# Side-chain changes in a minibinder against a xylose isomerase domain TIM barrel

The target was a xylose isomerase domain TIM barrel protein from Burkholderiales.

Target sequence: MKISVQIYSIREAGDLDAQLALARRCGFEWVETVATHGLAPQAFAHKIASHGLKVSSMHAGIALLESDIATVLEACRLTGCPLVVMPWLPMGERPATAEGWRAISRRLATLGDAVRAAGLQLAYHNHDWEFLGYEGRTALEWIFSETTPEQLRWEADLGWVARAGADPWVWLDRLAERLICVHAKDIAPPGTAVNEDGWATLGQGIVPWTALLAHLRSRVELVVFEHDHPSDFAATLRGSQAFMQQHLA

Starting binder: MDDKELFKEFIKFLKKYLKKFPKINFRQFFYYFRIKSKFKLEYLSNETYQKLIEMFEKEKEKKLK

Backbone model:
């Protein structure tokens, strides 16, 4: 089991060296990156390794994947990263129709073929807005509708699933064939942690992560912690890493 | 449930919560609304969601000075 952290969680803790050092100091051996963090692939690979870290997965937006997939694939090759994740569409690029979402799905199928030809896998990472309906199906379902499992897997952000008002257990079952990893993201009790956008240190919120991790540890080989707006970076990472170690080891 | 009842409950809940949390963003507020309200929204069309965003932004603009 790889226990990883999405570096976006600590983007405000300092420069990249400070972020990587913090993740390592909090006990993470794996990171999920934000593309190459603006570095050329060789500099990126050296930077990650210089902190005693390994890359579990890499977030890469659809625009980057369509304009410069070679940089993403080279960075993955140099770091041994096996998984590319398309994490987000800008609001203005989100279709208003089911057919528009099917067109996005076909673009992801093409990208999935290219990623797989390089010996890697492509996944989609959900937020809450993918659970909005278009002609009786969610955007998330449309996103998978023109792809095969070999072309597109699911990085299930179960915190965002819950925040969308969807049931994590229902969606884990519905998309079981697509599941490749999860984002472990927790939600503070309603009306609390407003300055943290209502997110919580893993295991301290209302998402049933003890039961979810018990279910998932035999179904995935990677779990990635994320918190979008921590008020105390080190405490959040240490508490969450300890919780993941307790329930996944 | 029809959209009229949803919108009525949404605005009622929004006015109450903006007094308590004036800096709350839409996505955080909507999550609290879904948890606290009696409405279970197993399917939410994008059209209805966009209308809720518009209602939220209008009410929040009234609270900013």

All structures and binding outcomes here were predicted by computer, not measured in an assay.

## Design 1: Leu41Val/Asn46Gly

The binder's loop residue Leu41 had no consistent contact, while Asn46, in helix 3, touched target Leu132 and Tyr134 and shared a backbone hydrogen bond with Gly133. Computed binding went down from the start. No reliable pose emerged, though glycine may have cost packing and loosened the helix.

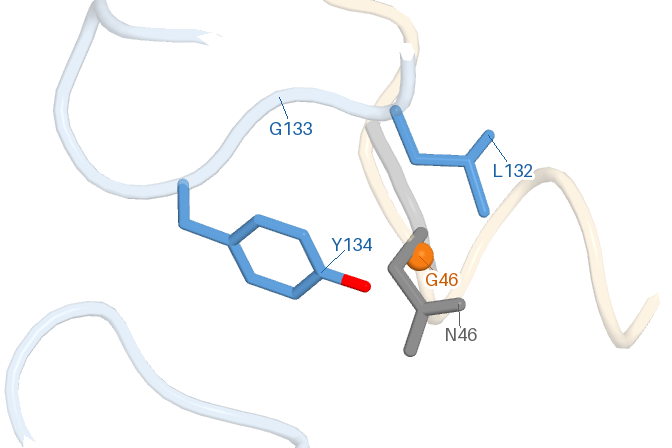
Asn46Gly beside target Leu132, Gly133 and Tyr134, with the old side chain gray, the new residue orange and the target blue. Here and below, any dashes link polar atoms that lie close in one sampled model; the discussion ignores those that don't recur across predictions.

## Design 2: Arg34Lys/Tyr43His

Arg34, in binder helix 2, hydrogen-bonded to the target backbone at Ala164, as loop residue Tyr43 did at Tyr134 and Gly136. The calculation disfavored the pair and could not place the binder confidently. The shorter side chains may not have reached those partners.

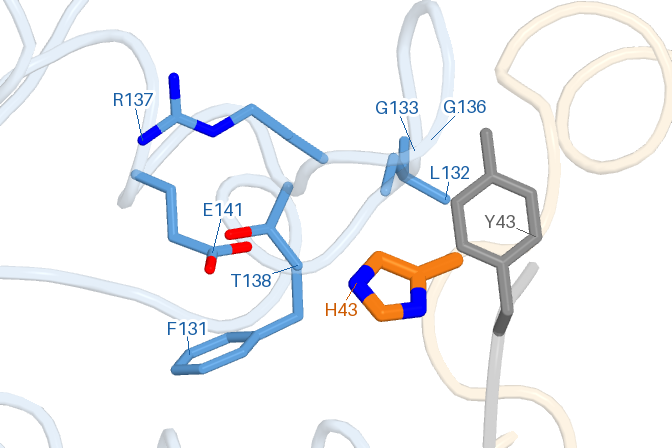
Tyr43His near target Gly133 and Gly136.

## Design 3: Phe21Asn/Arg27Tyr/Gln28His/Arg34Ser

Loop residue Phe21 lay against target Gly191. In helix 2, Arg27 formed a salt bridge with target Asp128, Gln28 grazed the surface around target Val194, and Arg34 bonded to target Ala164. Computed binding rose sharply, making this the running best.

The binder shifted. Asn21 met target Val194, and His28 settled against target Val194, Asp197 and Gly198, while Tyr27 made only glancing contacts and Ser34 no lasting ones. Binder Leu41 now reached target Asp128 and Phe131. Better overall seating probably helped, but no single change can be credited.

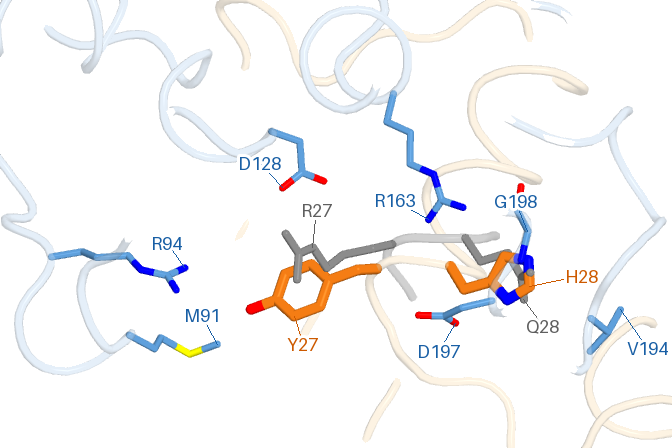
Gln28His and Arg27Tyr among target Asp128, Arg163, Val194 and Asp197.

## Design 4: Lys23Asn/Phe30Tyr

Neither Lys23, in a loop, nor Phe30, in helix 2, consistently touched the target. The changes were predicted to destabilize the complex greatly relative to design 3. Tyr30 reached target Ala164 and Asn23 brushed target Val194, but binder Asn21 and His28 both left Val194, apparently a poor trade.

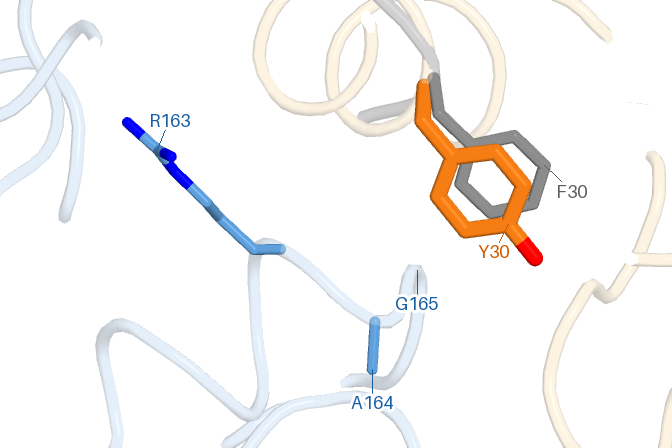
Phe30Tyr near target Arg163 and Ala164, with the old binder laid onto the new pose.

## Design 5: Asn25Arg/His28Asn/Tyr43Ser/Tyr49Ala

Asn25 and His28 both contacted target Asp197, Tyr43 lay along target Gly136 to Thr138 and hydrogen-bonded to Arg174, and Tyr49 touched target Leu132. This set was strongly disfavored by the calculation. Asn28 bonded to target Arg163 and Asp197, and Ala49 still reached Leu132, but Arg25 and Ser43 disengaged. Those losses presumably outweighed the new bonds.

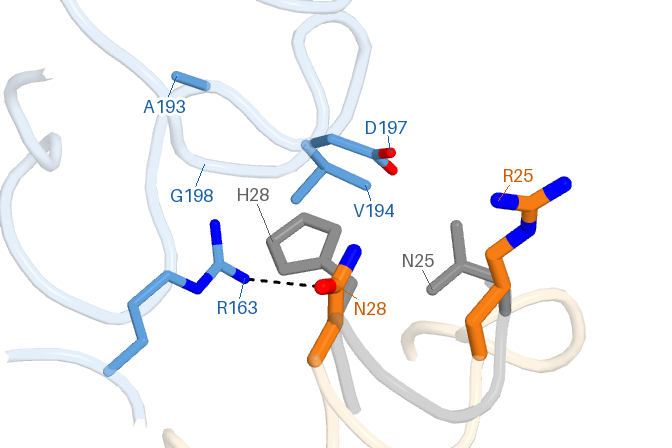
His28Asn and Asn25Arg near target Arg163, Val194 and Asp197.

## Design 6: Tyr31Glu/Leu41Asp

Tyr31, in helix 2, rested on target Arg163 and Ile187, while Leu41 sat among target Asp128, Phe131, Leu132 and Ala164. Computed binding fell steeply, with no dependable pose. Burying carboxylates is costly, and target Asp128 may also have repelled Asp41.

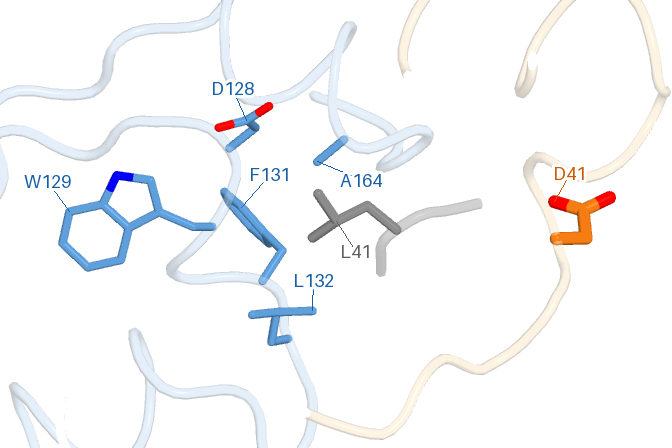
Leu41Asp, laid onto the earlier pose, beside target Asp128, Phe131 and Leu132.

## Design 7: Tyr27Phe/Tyr43Asn

Tyr27 only skimmed the target, including Arg163, whereas Tyr43 hydrogen-bonded to target Arg174. These replacements were expected to hurt considerably. Phe27 leaned on Arg163 and Asn43 bonded to the backbone of target Gly136, but the binder moved. Its Asn21 and His28 again lost target Val194, which may explain the decline.

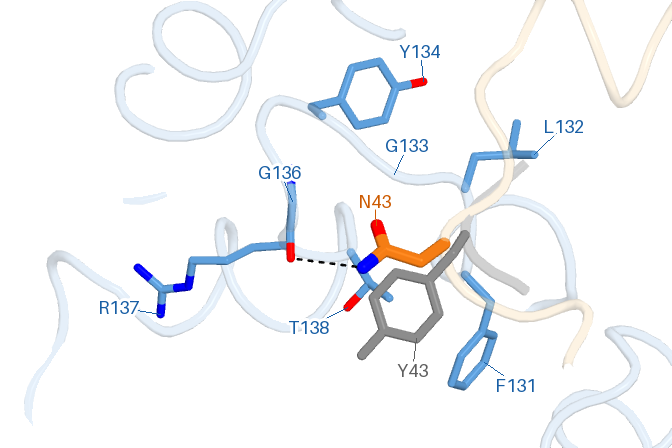
Tyr43Asn alongside target Gly136, Arg137 and Thr138.

## Design 8: Asn25Lys/Glu42Leu

Both loop residues made hydrogen bonds, Asn25 to target Asp197 and Glu42 to target Trp171. The calculation favored the pair over design 3, and it became the running best.

Lys25 formed a salt bridge with Asp197. Leu42 kept the backbone bond to target Ala164 and packed against target Phe131 as well as Ala166. Charge pairing, added nonpolar contact or both could account for the gain.

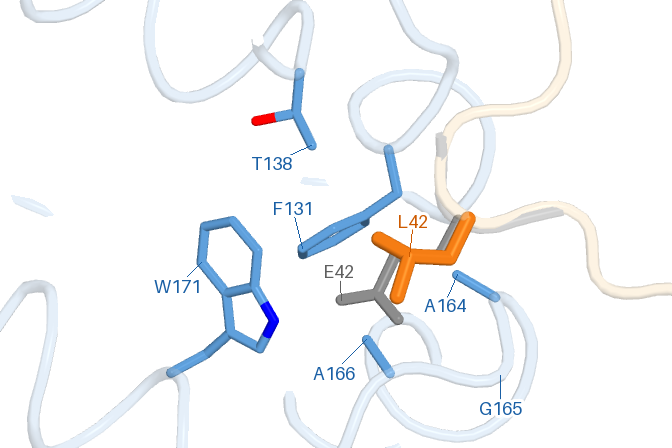
Glu42Leu among target Phe131, Ala166 and Trp171.

## Design 9: Lys25Ala/Ile35Val/Lys40Arg/Tyr43Phe

Lys25 paired with target Asp197, Ile35 touched target Pro190, Lys40 lay on target Gly165, and Tyr43 bonded to target Arg174. Computed binding dropped far below that of design 8. The pose was uncertain, but alanine cannot form a salt bridge and phenylalanine lacks the hydroxyl, so lost polar contacts may have contributed.

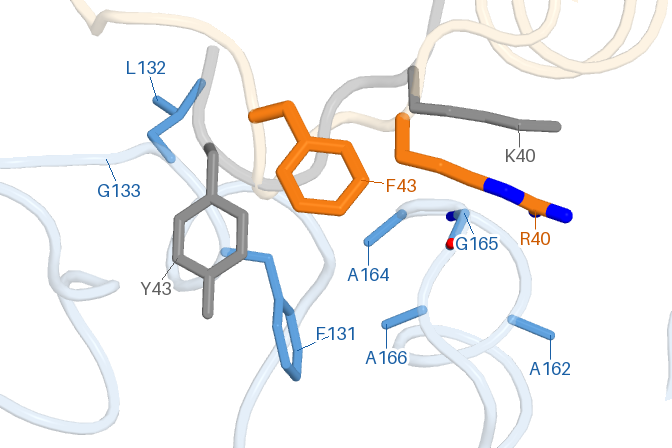
Tyr43Phe and Lys40Arg, laid onto the earlier pose, near target Phe131 and Gly165.

## Design 10: Lys25Arg/Leu41Tyr

Lys25 held the salt bridge, and Leu41 nestled against target Phe131 and its neighbors. A large destabilization was predicted. Arg25 preserved the bridge, but Tyr41 no longer packed against Phe131, and binder Leu42 lost target Ala166. This suggests that the ring fitted the leucine's site poorly.

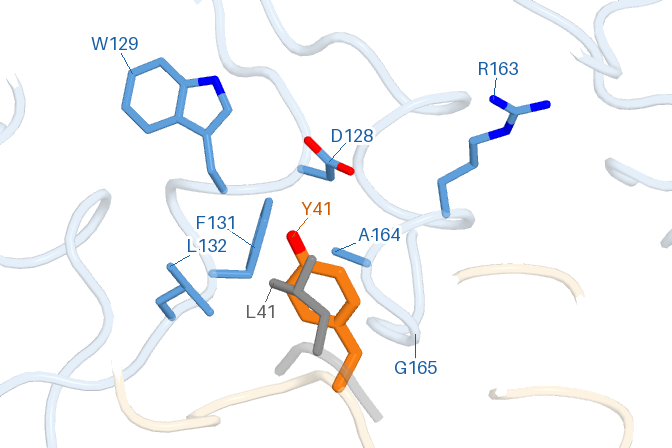
Leu41Tyr among target Asp128, Phe131, Leu132 and Ala164.

## Design 11: Tyr31His/Tyr49Trp

Tyr31 covered target Arg163 and Ile187, and Tyr49, in helix 3, met target Leu132. The calculation heavily disfavored this design and gave no trustworthy pose. Histidine may have offered too little nonpolar surface, or tryptophan too much bulk.

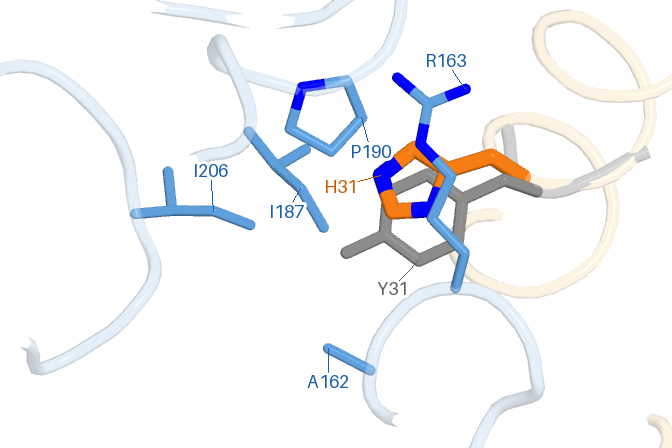
Tyr31His, laid onto the earlier pose, near target Arg163 and Ile187.

## Design 12: Tyr17Phe/Leu41Lys/Tyr43Ser/Leu44Tyr

Tyr17, in helix 1, bonded to the backbone of target Gly191. Leu41 and Tyr43 both contacted target Phe131, and Leu44 shared a backbone bond with target Gly133. Together the changes were expected to hurt badly. Without a reliable structure the cause was unclear, though altering so much of one contact loop plausibly unseated it.

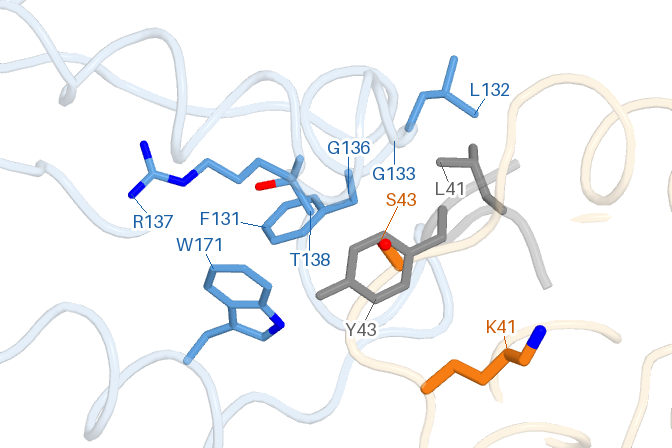
Tyr43Ser and Leu41Lys near target Phe131, Leu132 and Thr138.

## Design 13: Lys23Gln/Leu41Lys

Lys23 just brushed target Val194, whereas Leu41 packed against target Asp128, Phe131, Leu132 and Ala164. Computed binding plunged, and the binder could not be placed reliably. Lys41 seems the likelier cause, since even with Asp128 nearby, it would bring a charge into a largely nonpolar site.

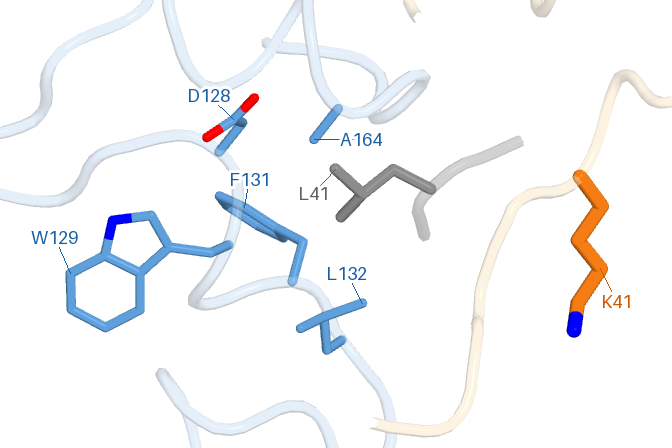
Leu41Lys, laid onto the earlier pose, beside target Asp128 and Phe131.

## Design 14: Tyr27Ser/Tyr32Trp

In design 8, Tyr27 lay against target Trp160, Arg163 and Trp199 and bonded to Asp197, while Tyr32 covered target Pro190 and Gly191. The pair was predicted to stabilize the complex and was carried forward as the running best.

Ser27 hydrogen-bonded to target Asp128 and Arg163, and Trp32 kept the tyrosine's partners, although binder Lys25 lost its salt bridge. A small hydroxyl may suit the space between those charged residues, and an indole may cover proline better, but neither change was tested alone.

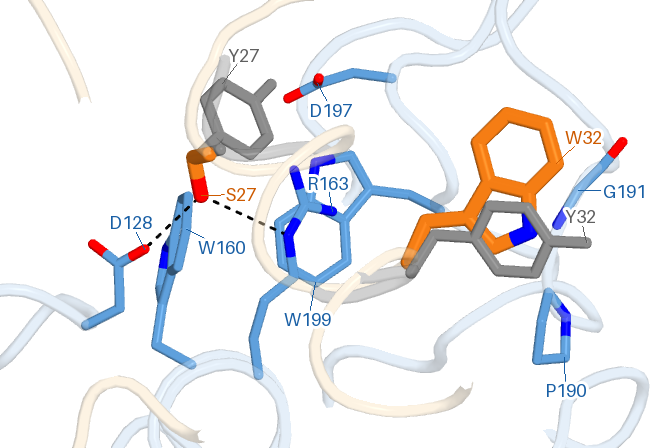
Tyr27Ser and Tyr32Trp with target Asp128, Arg163, Pro190 and Gly191.

## Design 15: Ser27His/Leu44Tyr

Ser27 linked target Asp128 and Arg163, and Leu44 bonded through its backbone to target Gly133. Against design 14, computed binding went down sharply, leaving no convincing pose. Histidine may have missed serine's bonding geometry, though Tyr44 could equally have disturbed the loop.

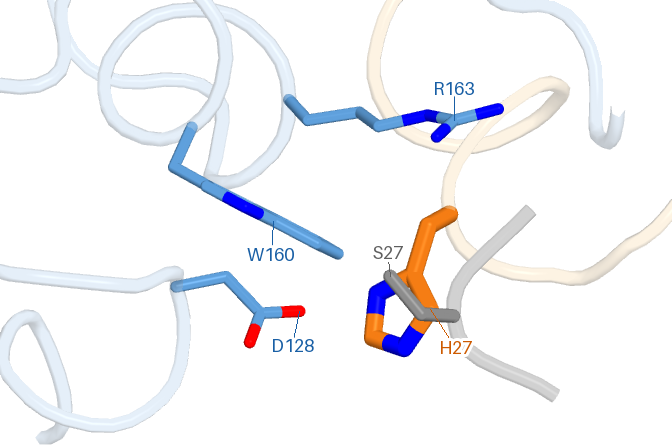
Ser27His near target Asp128, Trp160 and Arg163.

## Design 16: Tyr43Lys/Ile53Met

Tyr43 contacted target Phe131, Arg137, Thr138 and Arg174, while Ile53, in helix 3, grazed target Met91. Computed binding was essentially unchanged, so design 14 stayed the running best.

Lys43 kept the backbone bond to Phe131 and the contact with Thr138, adding a bond to the backbone of target Gly136. Met53 packed against Met91. Lysine's long chain may have stood in for the ring, or Met53 may have offset a loss.

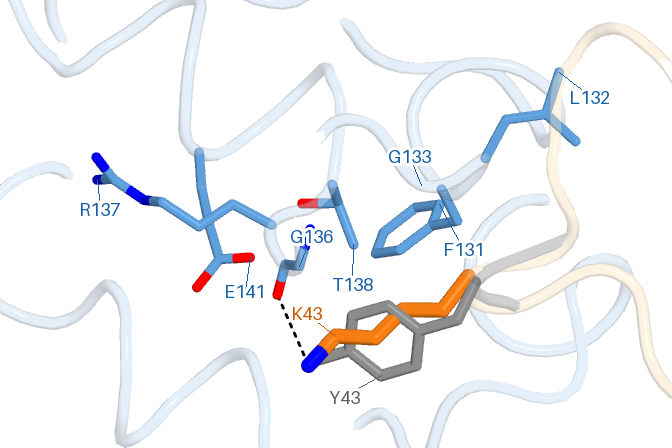
Tyr43Lys alongside target Phe131, Gly136 and Thr138.

## Design 17: Lys40Ile/Leu41Phe/Leu42Met/Leu44Phe

Lys40 touched target Gly165, Leu41 and Leu42 both met target Phe131, and Leu44 bonded to target Gly133. The calculation strongly disfavored the set, and no pose was dependable. Every replacement was hydrophobic, so this loop probably needed a particular shape as well as nonpolar surface.

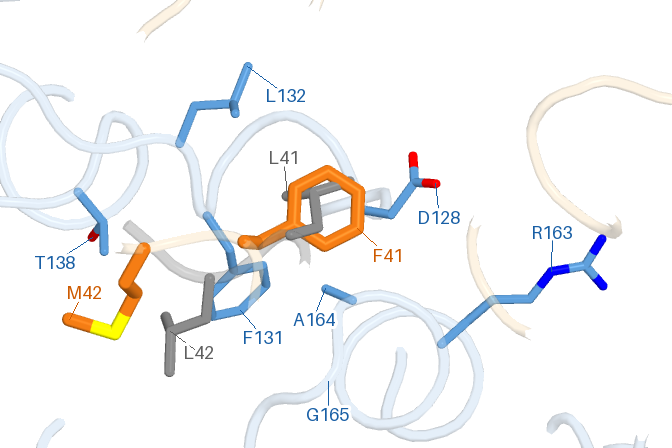
Leu41Phe and Leu42Met near target Phe131, Leu132 and Ala164.

## The resulting binder

Design 14 was the best overall, with a confidently modelled interface and computed binding far above the start. It carried Phe21Asn/Asn25Lys/Arg27Ser/Gln28His/Tyr32Trp/Arg34Ser/Glu42Leu.

Final binder: MDDKELFKEFIKFLKKYLKKNPKIKFSHFFYWFSIKSKFKLLYLSNETYQKLIEMFEKEKEKKLK

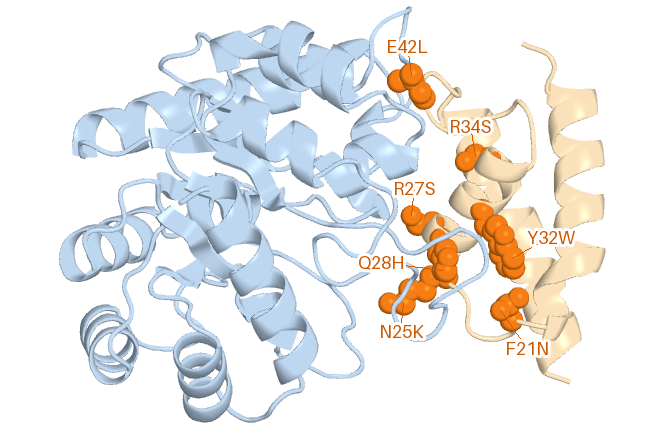
The final complex, with the target pale blue, the binder pale orange and side chains that differ from the start as orange spheres.

## What the predictions favored

Binder helix 2 and the following loop carried most of the interface. Because changes always came in groups, the preferences at single positions are inferences.

On the helix, the predictions favored a small hydrogen-bonding Ser27 at target Asp128 and Arg163, His28 against target Val194, Asp197 and Gly198, and the broad aromatics Tyr31 and Trp32 over target Ile187 and Pro190. Nearby, Asn21 touched Val194, and Lys25 ended up bonded to target His229, so its earlier salt bridge appeared dispensable.

In the loop, they favored leucines at 41 and 42 against target Phe131, with backbone bonds to target Phe131, Gly133 and Ala164. Position 43 accepted tyrosine or, alongside Met53, lysine, both long side chains with polar tips.

The calculation disfavored designs with charged, aromatic or smaller residues at binder position 41, glutamate or histidine at 31, or side chains at 43 that were shorter or lacked a polar tip. It also disfavored designs that gained contacts elsewhere while pulling Asn21 and His28 away from target Val194.